Client: The target is a PemK family protein from Halococcus. Where does my 69-residue minibinder sit on it?

Target: MTYQRGDVIWAVDPYRSGSNSRPWVLISNDSLPYADSEYIAMILTTKSHPGNRRLTASDWEYGGSPRTSYISPWTVGTIKHDQTRTVQGRLGVGVVEEVVGELESYIEAEESA

Starting binder: GESLEERVEEVMDELLLLVLETGDRELQEAFLKHFDELYERAERILSSGDITEDEAARILYEEFLEEYQ

Predicted structure:
Amino acid sequence: MTYQRGDVIWAVDPYRSGSNSRPWVLISNDSLPYADSEYIAMILTTKSHPGNRRLTASDWEYGGSPRTSYISPWTVGTIKHDQTRTVQGRLGVGVVEEVVGELESYIEAEESA
Amino acid sequence: GESLEERVEEVMDELLLLVLETGDRELQEAFLKHFDELYERAERILSSGDITEDEAARILYEEFLEEYQ
């Protein structure tokens, strides 16, 4: 069983040794080479840094956050399925497309004038 | 040493995971609705001393189930 794009899942932070699980929104699609065992994901946080996307109740297809939460579009990681623990809910396609677009805006080459 | 706030946040994360793992949507909604109350209870339990975050989360989970099932 694999999760799908838009799922908010709890998984160990691969960049912190000994870290507890935390929530991630999955943004990758089935074209990812190891899509049956890996995901590309963005972190959820309770911190309102500039550029973070605030989540509201209407952003969730089901589930939700106990406190005001944000997606950090530049805080991206690869999550292995065997590092996942559980699902918190699912975000709608609109907010996922929005934050993927925000990430793209940070990594696309700038056009020459 | 972790701060009390950091310890409470750890308890609340573990408590949320226990609730999510039930698969019970009504219970999950109740957790979201009463989060601040549970946060204050976790803070009081940890402030009494002698208890780990895992133990505190288990106590709160059992109390929460009793109230909402």
């Amino acid at each position: 069983m694999t999760y799908q794009r838009g799922d908010v899942i709890w998984a160990v932070d691969p960049y912190r040794s000994g870290s507890n699980s935390r929530p991630w929104v999955l943004i990758s699609n089935d074209s990812l080479p190891y899509a049956d065992s890996e995901y590309i994901a963005m972190i959820l946080t309770t911190k309102s840094h500039p550029g973070n996307r605030r989540l509201t109740a209407s952003d969730w297809e089901y589930g939700g956050s106990p406190r005001t939460s944000y997606i950090s579009p530049w805080t991206v990681g690869t999550i292995k399925h065997d590092q996942t623990r559980t699902v918190q809910g699912r975000l709608g396609v609109g907010v996922v497309e929005e934050v993927v677009g925000e990430l793209e805006s940070y990594i696309e080459a700038e056009e020459s004038a | 040493g972790e701060s009390l706030e950091e310890r409470v946040e750890e308890v609340m994360d573990e408590l949320l995971l226990l609730v999510l793992e039930t698969g019970d949507r009504e219970l999950q909604e109740a957790f979201l609705k009463h989060f601040d109350e549970l946060y204050e209870r976790a803070e009081r339990i940890l402030s009494s001393g002698d208890i780990t975050e895992d133990e505190a989360a288990r106590i709160l989970y059992e109390e929460f189930l009793e109230e909402y099932q």

Consultant: Two binder helices cover the target's strands around W10 and R85 to Q88, and its loop from Y62 to R67. All structures and outcomes here are predictions, with no binding measurements behind them.

Client: Each variant is compared with the best design so far, the parent sequence. What about L to S at position 16 and R to L at position 25? The original residues touch target W10 and P66, and Y62, respectively.

Consultant: That ranks far lower, with no reliable placement. Serine may cover W10 poorly, though either substitution could be responsible.

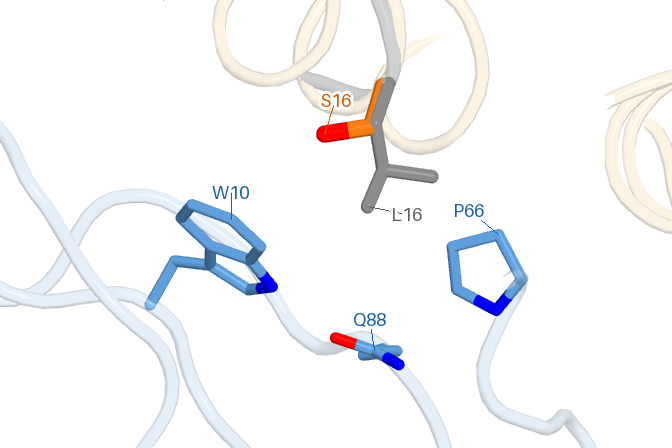
L to S at position 16, overlaid on the parent pose near target W10, P66 and Q88, with the old side chain gray, the new orange and the target blue. Dashes in these pictures mark polar contacts in a single prediction; some don't hold up in repeat predictions, and the text doesn't count them.

Client: And E to F at position 14 with R to E at position 25? Binder E14 forms a salt bridge with target R85; binder R25 meets target Y62.

Consultant: The calculation strongly disfavors it and finds no convincing arrangement. Phenylalanine cannot keep the salt bridge, which may contribute.

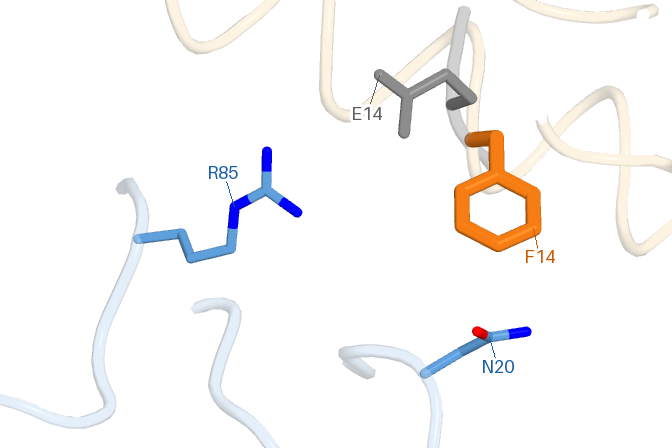
E to F at position 14, near target N20 and R85.

Client: What of L to F at position 20 and L to V at position 32? These leucines contact target T86 and Q88, and G64 to P66, respectively.

Consultant: It ranks much lower, its placement uncertain. Phenylalanine may crowd the strand, or valine fall short of the loop.

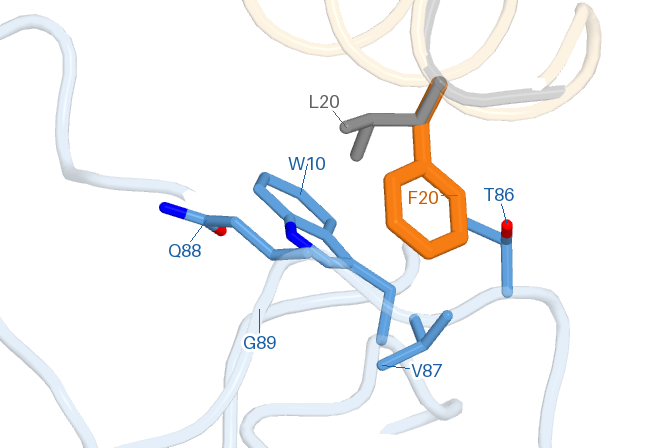
L to F at position 20, overlaid on the parent pose near target W10, T86 and Q88.

Client: Suppose L to Q at position 16 and L to I at position 17? Both leucines touch target W10, the first also P66 and the second R85.

Consultant: This is strongly favored and becomes the parent sequence. Both new residues keep the same partners, so the contacts don't explain the gain, and neither substitution can take sole credit.

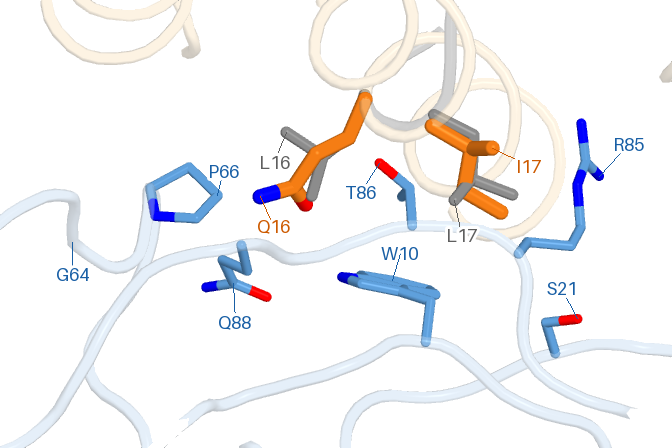
L to Q at position 16 and L to I at position 17, near target W10, P66 and R85.

Client: How about E to D at position 14 and I to H at position 17? Both currently contact target R85, and the isoleucine also W10.

Consultant: The variant ranks far lower, without a dependable pose. Aspartate has less reach, and polar histidine may suit the tryptophan surface poorly.

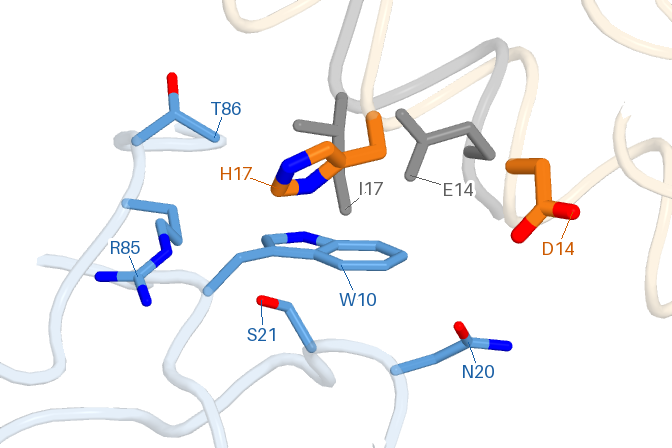
E to D at position 14 and I to H at position 17, near target W10 and R85.

Client: And E to L at position 14 with E to I at position 21? Both glutamates form salt bridges with target R85.

Consultant: It is disfavored. Binder L14 has no stable contact, while I21 rests against target T86. That packing probably cannot repay losing both charge pairs.

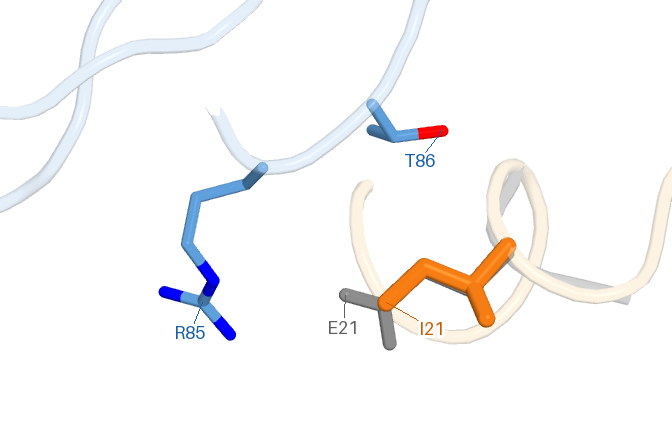
E to I at position 21, near target R85 and T86.

Client: What about D to S at position 13, which touches target W10, and L to F at position 20, against target T86 and Q88?

Consultant: That ranks much lower. Serine keeps W10 and binder Q16 gains a hydrogen bond to target Q88, but phenylalanine loses T86. Both variants with this ring fare badly, suggesting a poor fit, though neither isolates it.

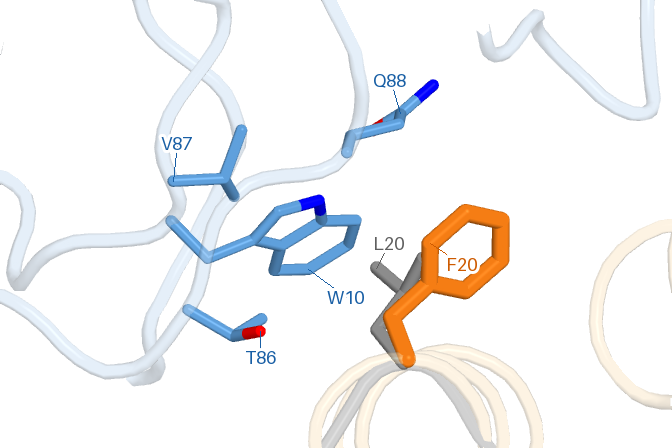
L to F at position 20, near target T86 and Q88.

Client: Consider E to Q at position 21 and Q to Y at position 28. The glutamate pairs with target R85; binder Q28 has no lasting contact.

Consultant: The calculation favors it, making it the parent sequence. Binder Q21 hydrogen-bonds to the backbone of target R85 and touches T86. Binder Y28 lies against target G63 and hydrogen-bonds to the G64 backbone. Glycines leave their backbone accessible, which plausibly suits tyrosine, but either substitution could drive the gain.

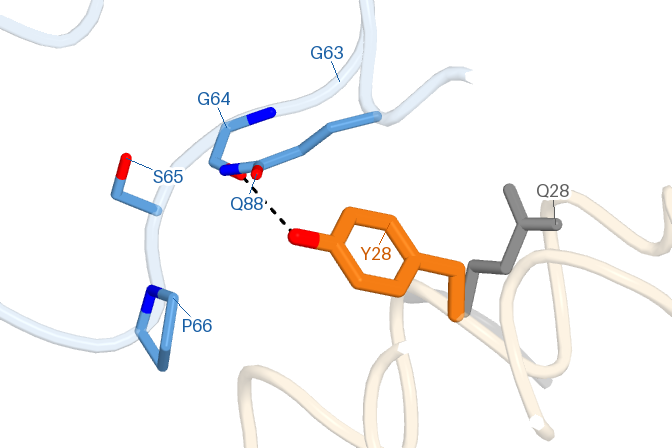
Q to Y at position 28, near target G63 and G64.

Client: What of D to Y at position 13 and Q to L at position 16? Both residues touch target W10, and the glutamine also P66.

Consultant: It ranks far lower. Tyrosine keeps W10, reaches target N20, and hydrogen-bonds to R85 and the S21 backbone; binder Y28 also bonds to target Q88. However, leucine misses P66, and binder Q21 loses target T86. The added contacts may not offset those losses.

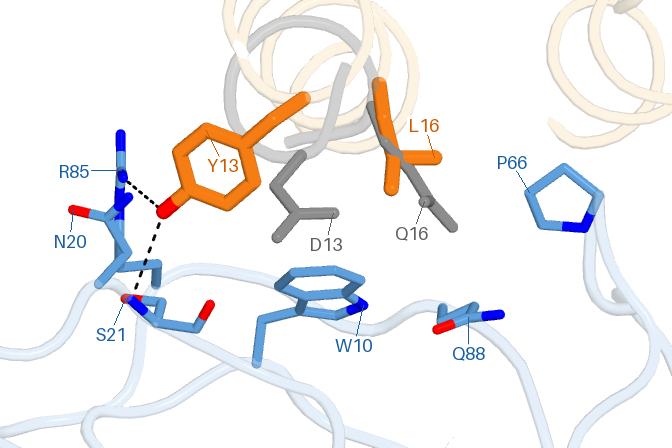
D to Y at position 13 and Q to L at position 16, near target W10, S21, P66 and R85.

Client: And L to I at position 32, on target G64 to P66, with Y to R at position 39, which lacks a regular partner?

Consultant: The ranking is essentially unchanged, so the parent sequence stays. Isoleucine keeps those loop contacts, probably through its similar size, and arginine remains unengaged. Binder Y28 adds a hydrogen bond to target Q88 without evident benefit.

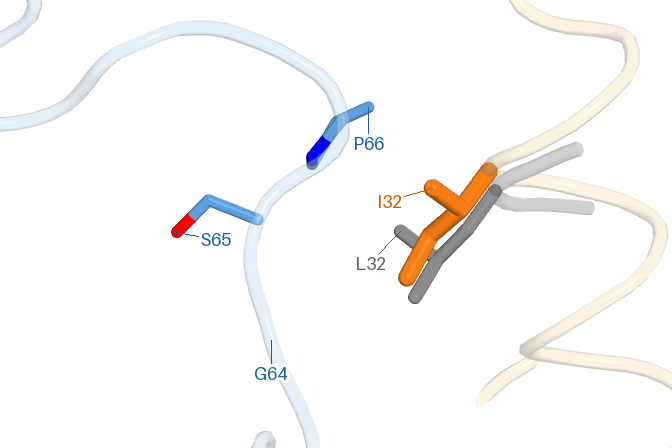
L to I at position 32, near target G64, S65 and P66.

Client: How about R to W at position 25, beside target Y62, and F to Y at position 35, on target P66 and R67?

Consultant: It is neither favored nor disfavored, and isn't kept. Tryptophan touches target Y62 and Q88, tyrosine preserves the ring's contacts, and binder Q21 loses target T86. Small effects may cancel.

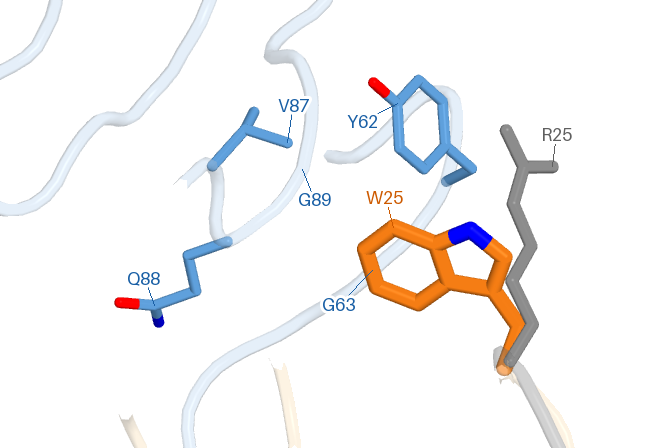
R to W at position 25, near target Y62 and Q88.

Client: What if R to W at position 25 comes with Y to R at position 39? Only the former position has a steady partner, target Y62.

Consultant: It ranks level with the parent sequence, which stays. Tryptophan again adds target Q88, apparently to little effect, and arginine finds no partner.

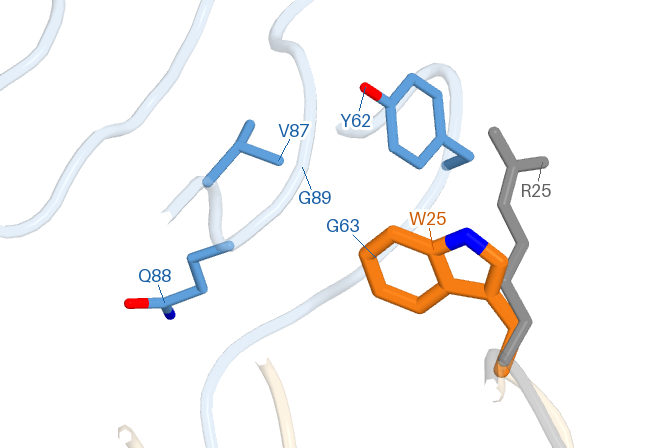
R to W at position 25, near target Y62, G63 and Q88.

Client: And L to F at position 32 with F to M at position 35? Together the present residues cover target G64 to R67.

Consultant: The calculation heavily disfavors that. Both keep their partners, and binder Y39 hydrogen-bonds to target R67, but binder Q21 and Y28 lose packing against target T86 and G63. The altered shapes may shift how the binder sits.

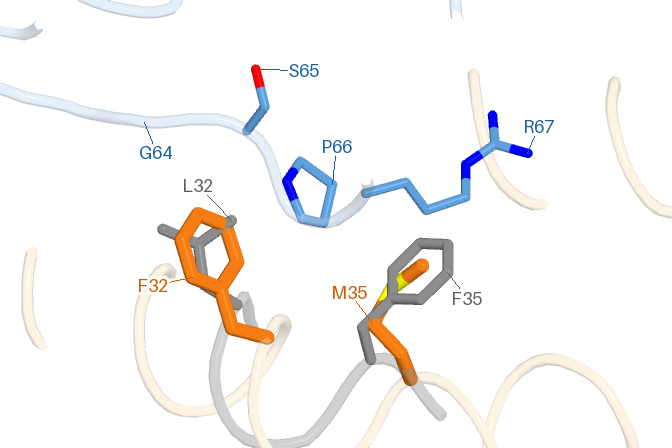
L to F at position 32 and F to M at position 35, near target G64 to R67.

Client: What about F to Y at position 35, on target P66 and R67, with D to G at position 50, in a binder loop without steady target contact?

Consultant: It ranks about the same and isn't carried forward. Contacts are unchanged, suggesting that either aromatic ring serves.

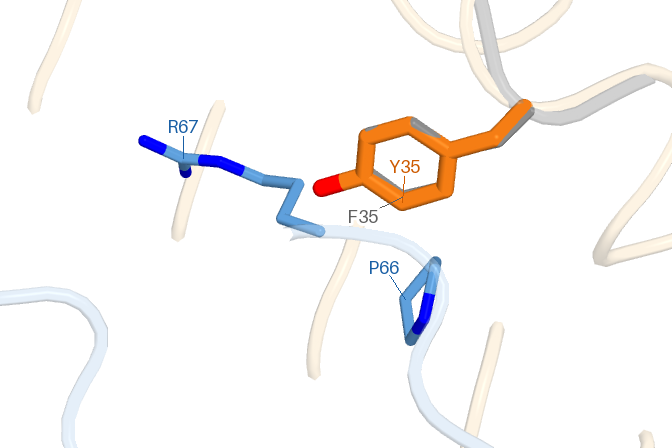
F to Y at position 35, near target P66 and R67.

Client: Suppose E to D at position 9 and F to L at position 35? The glutamate pairs with target R67; the phenylalanine touches P66 and R67.

Consultant: This ranks far lower. The salt bridge survives, but leucine loses R67. Binder F31 also leaves target P66, and binder L32 leaves target G64 and S65. The ring may help seat this whole stretch.

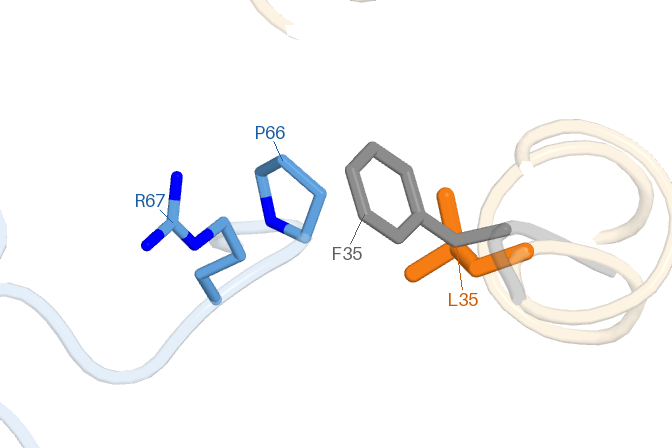
F to L at position 35, near target P66 and R67.

Client: And E to Y at position 14, now paired with target R85, plus L to K at position 20, now against target T86 and Q88?

Consultant: It is strongly disfavored, and no trustworthy pose emerges. Losing the salt bridge and putting a charge into a packed position could both hurt.

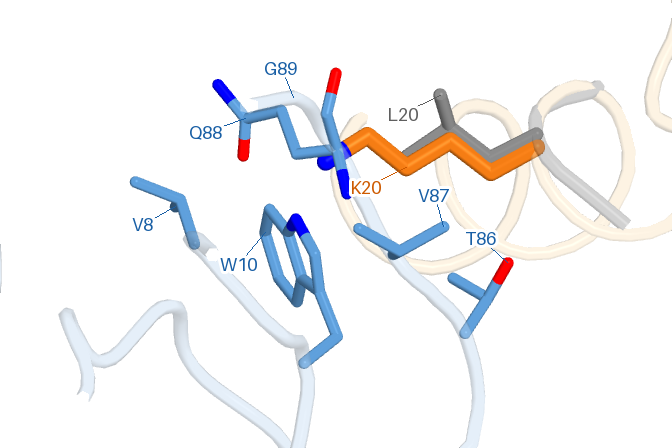
L to K at position 20, overlaid on the parent pose near target W10, T86 and Q88.

Client: Which design ranks highest overall?

Consultant: The one carrying L to Q at position 16, L to I at position 17, E to Q at position 21 and Q to Y at position 28. It ranks far above the start, with a confidently predicted interface.

Final binder: GESLEERVEEVMDELQILVLQTGDRELYEAFLKHFDELYERAERILSSGDITEDEAARILYEEFLEEYQ

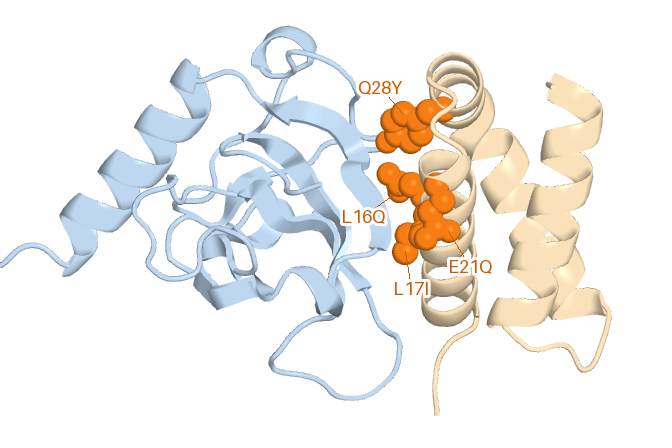
The final complex, with the target pale blue, the binder pale orange and side chains that differ from the start as orange spheres.

Client: What does this target want from a binder?

Consultant: Over the strands, the predictions favor binder Q16 and I17 together, alongside D13, around target W10, and a leucine at position 20 against target T86 and Q88. Acidic binder E9 and E14 pair with target R67 and R85, while binder Q21 and Y28 supply hydrogen bonds to the target backbone. Along the target loop, they favor binder F31, leucine or isoleucine at 32, and phenylalanine or tyrosine at 35, with arginine or tryptophan at 25.

They disfavor variants that replace binder E14, put phenylalanine or lysine at 20, or remove the ring at 35. Because substitutions come in pairs, these preferences are inferences, and extra contacts alone do not ensure better predicted binding.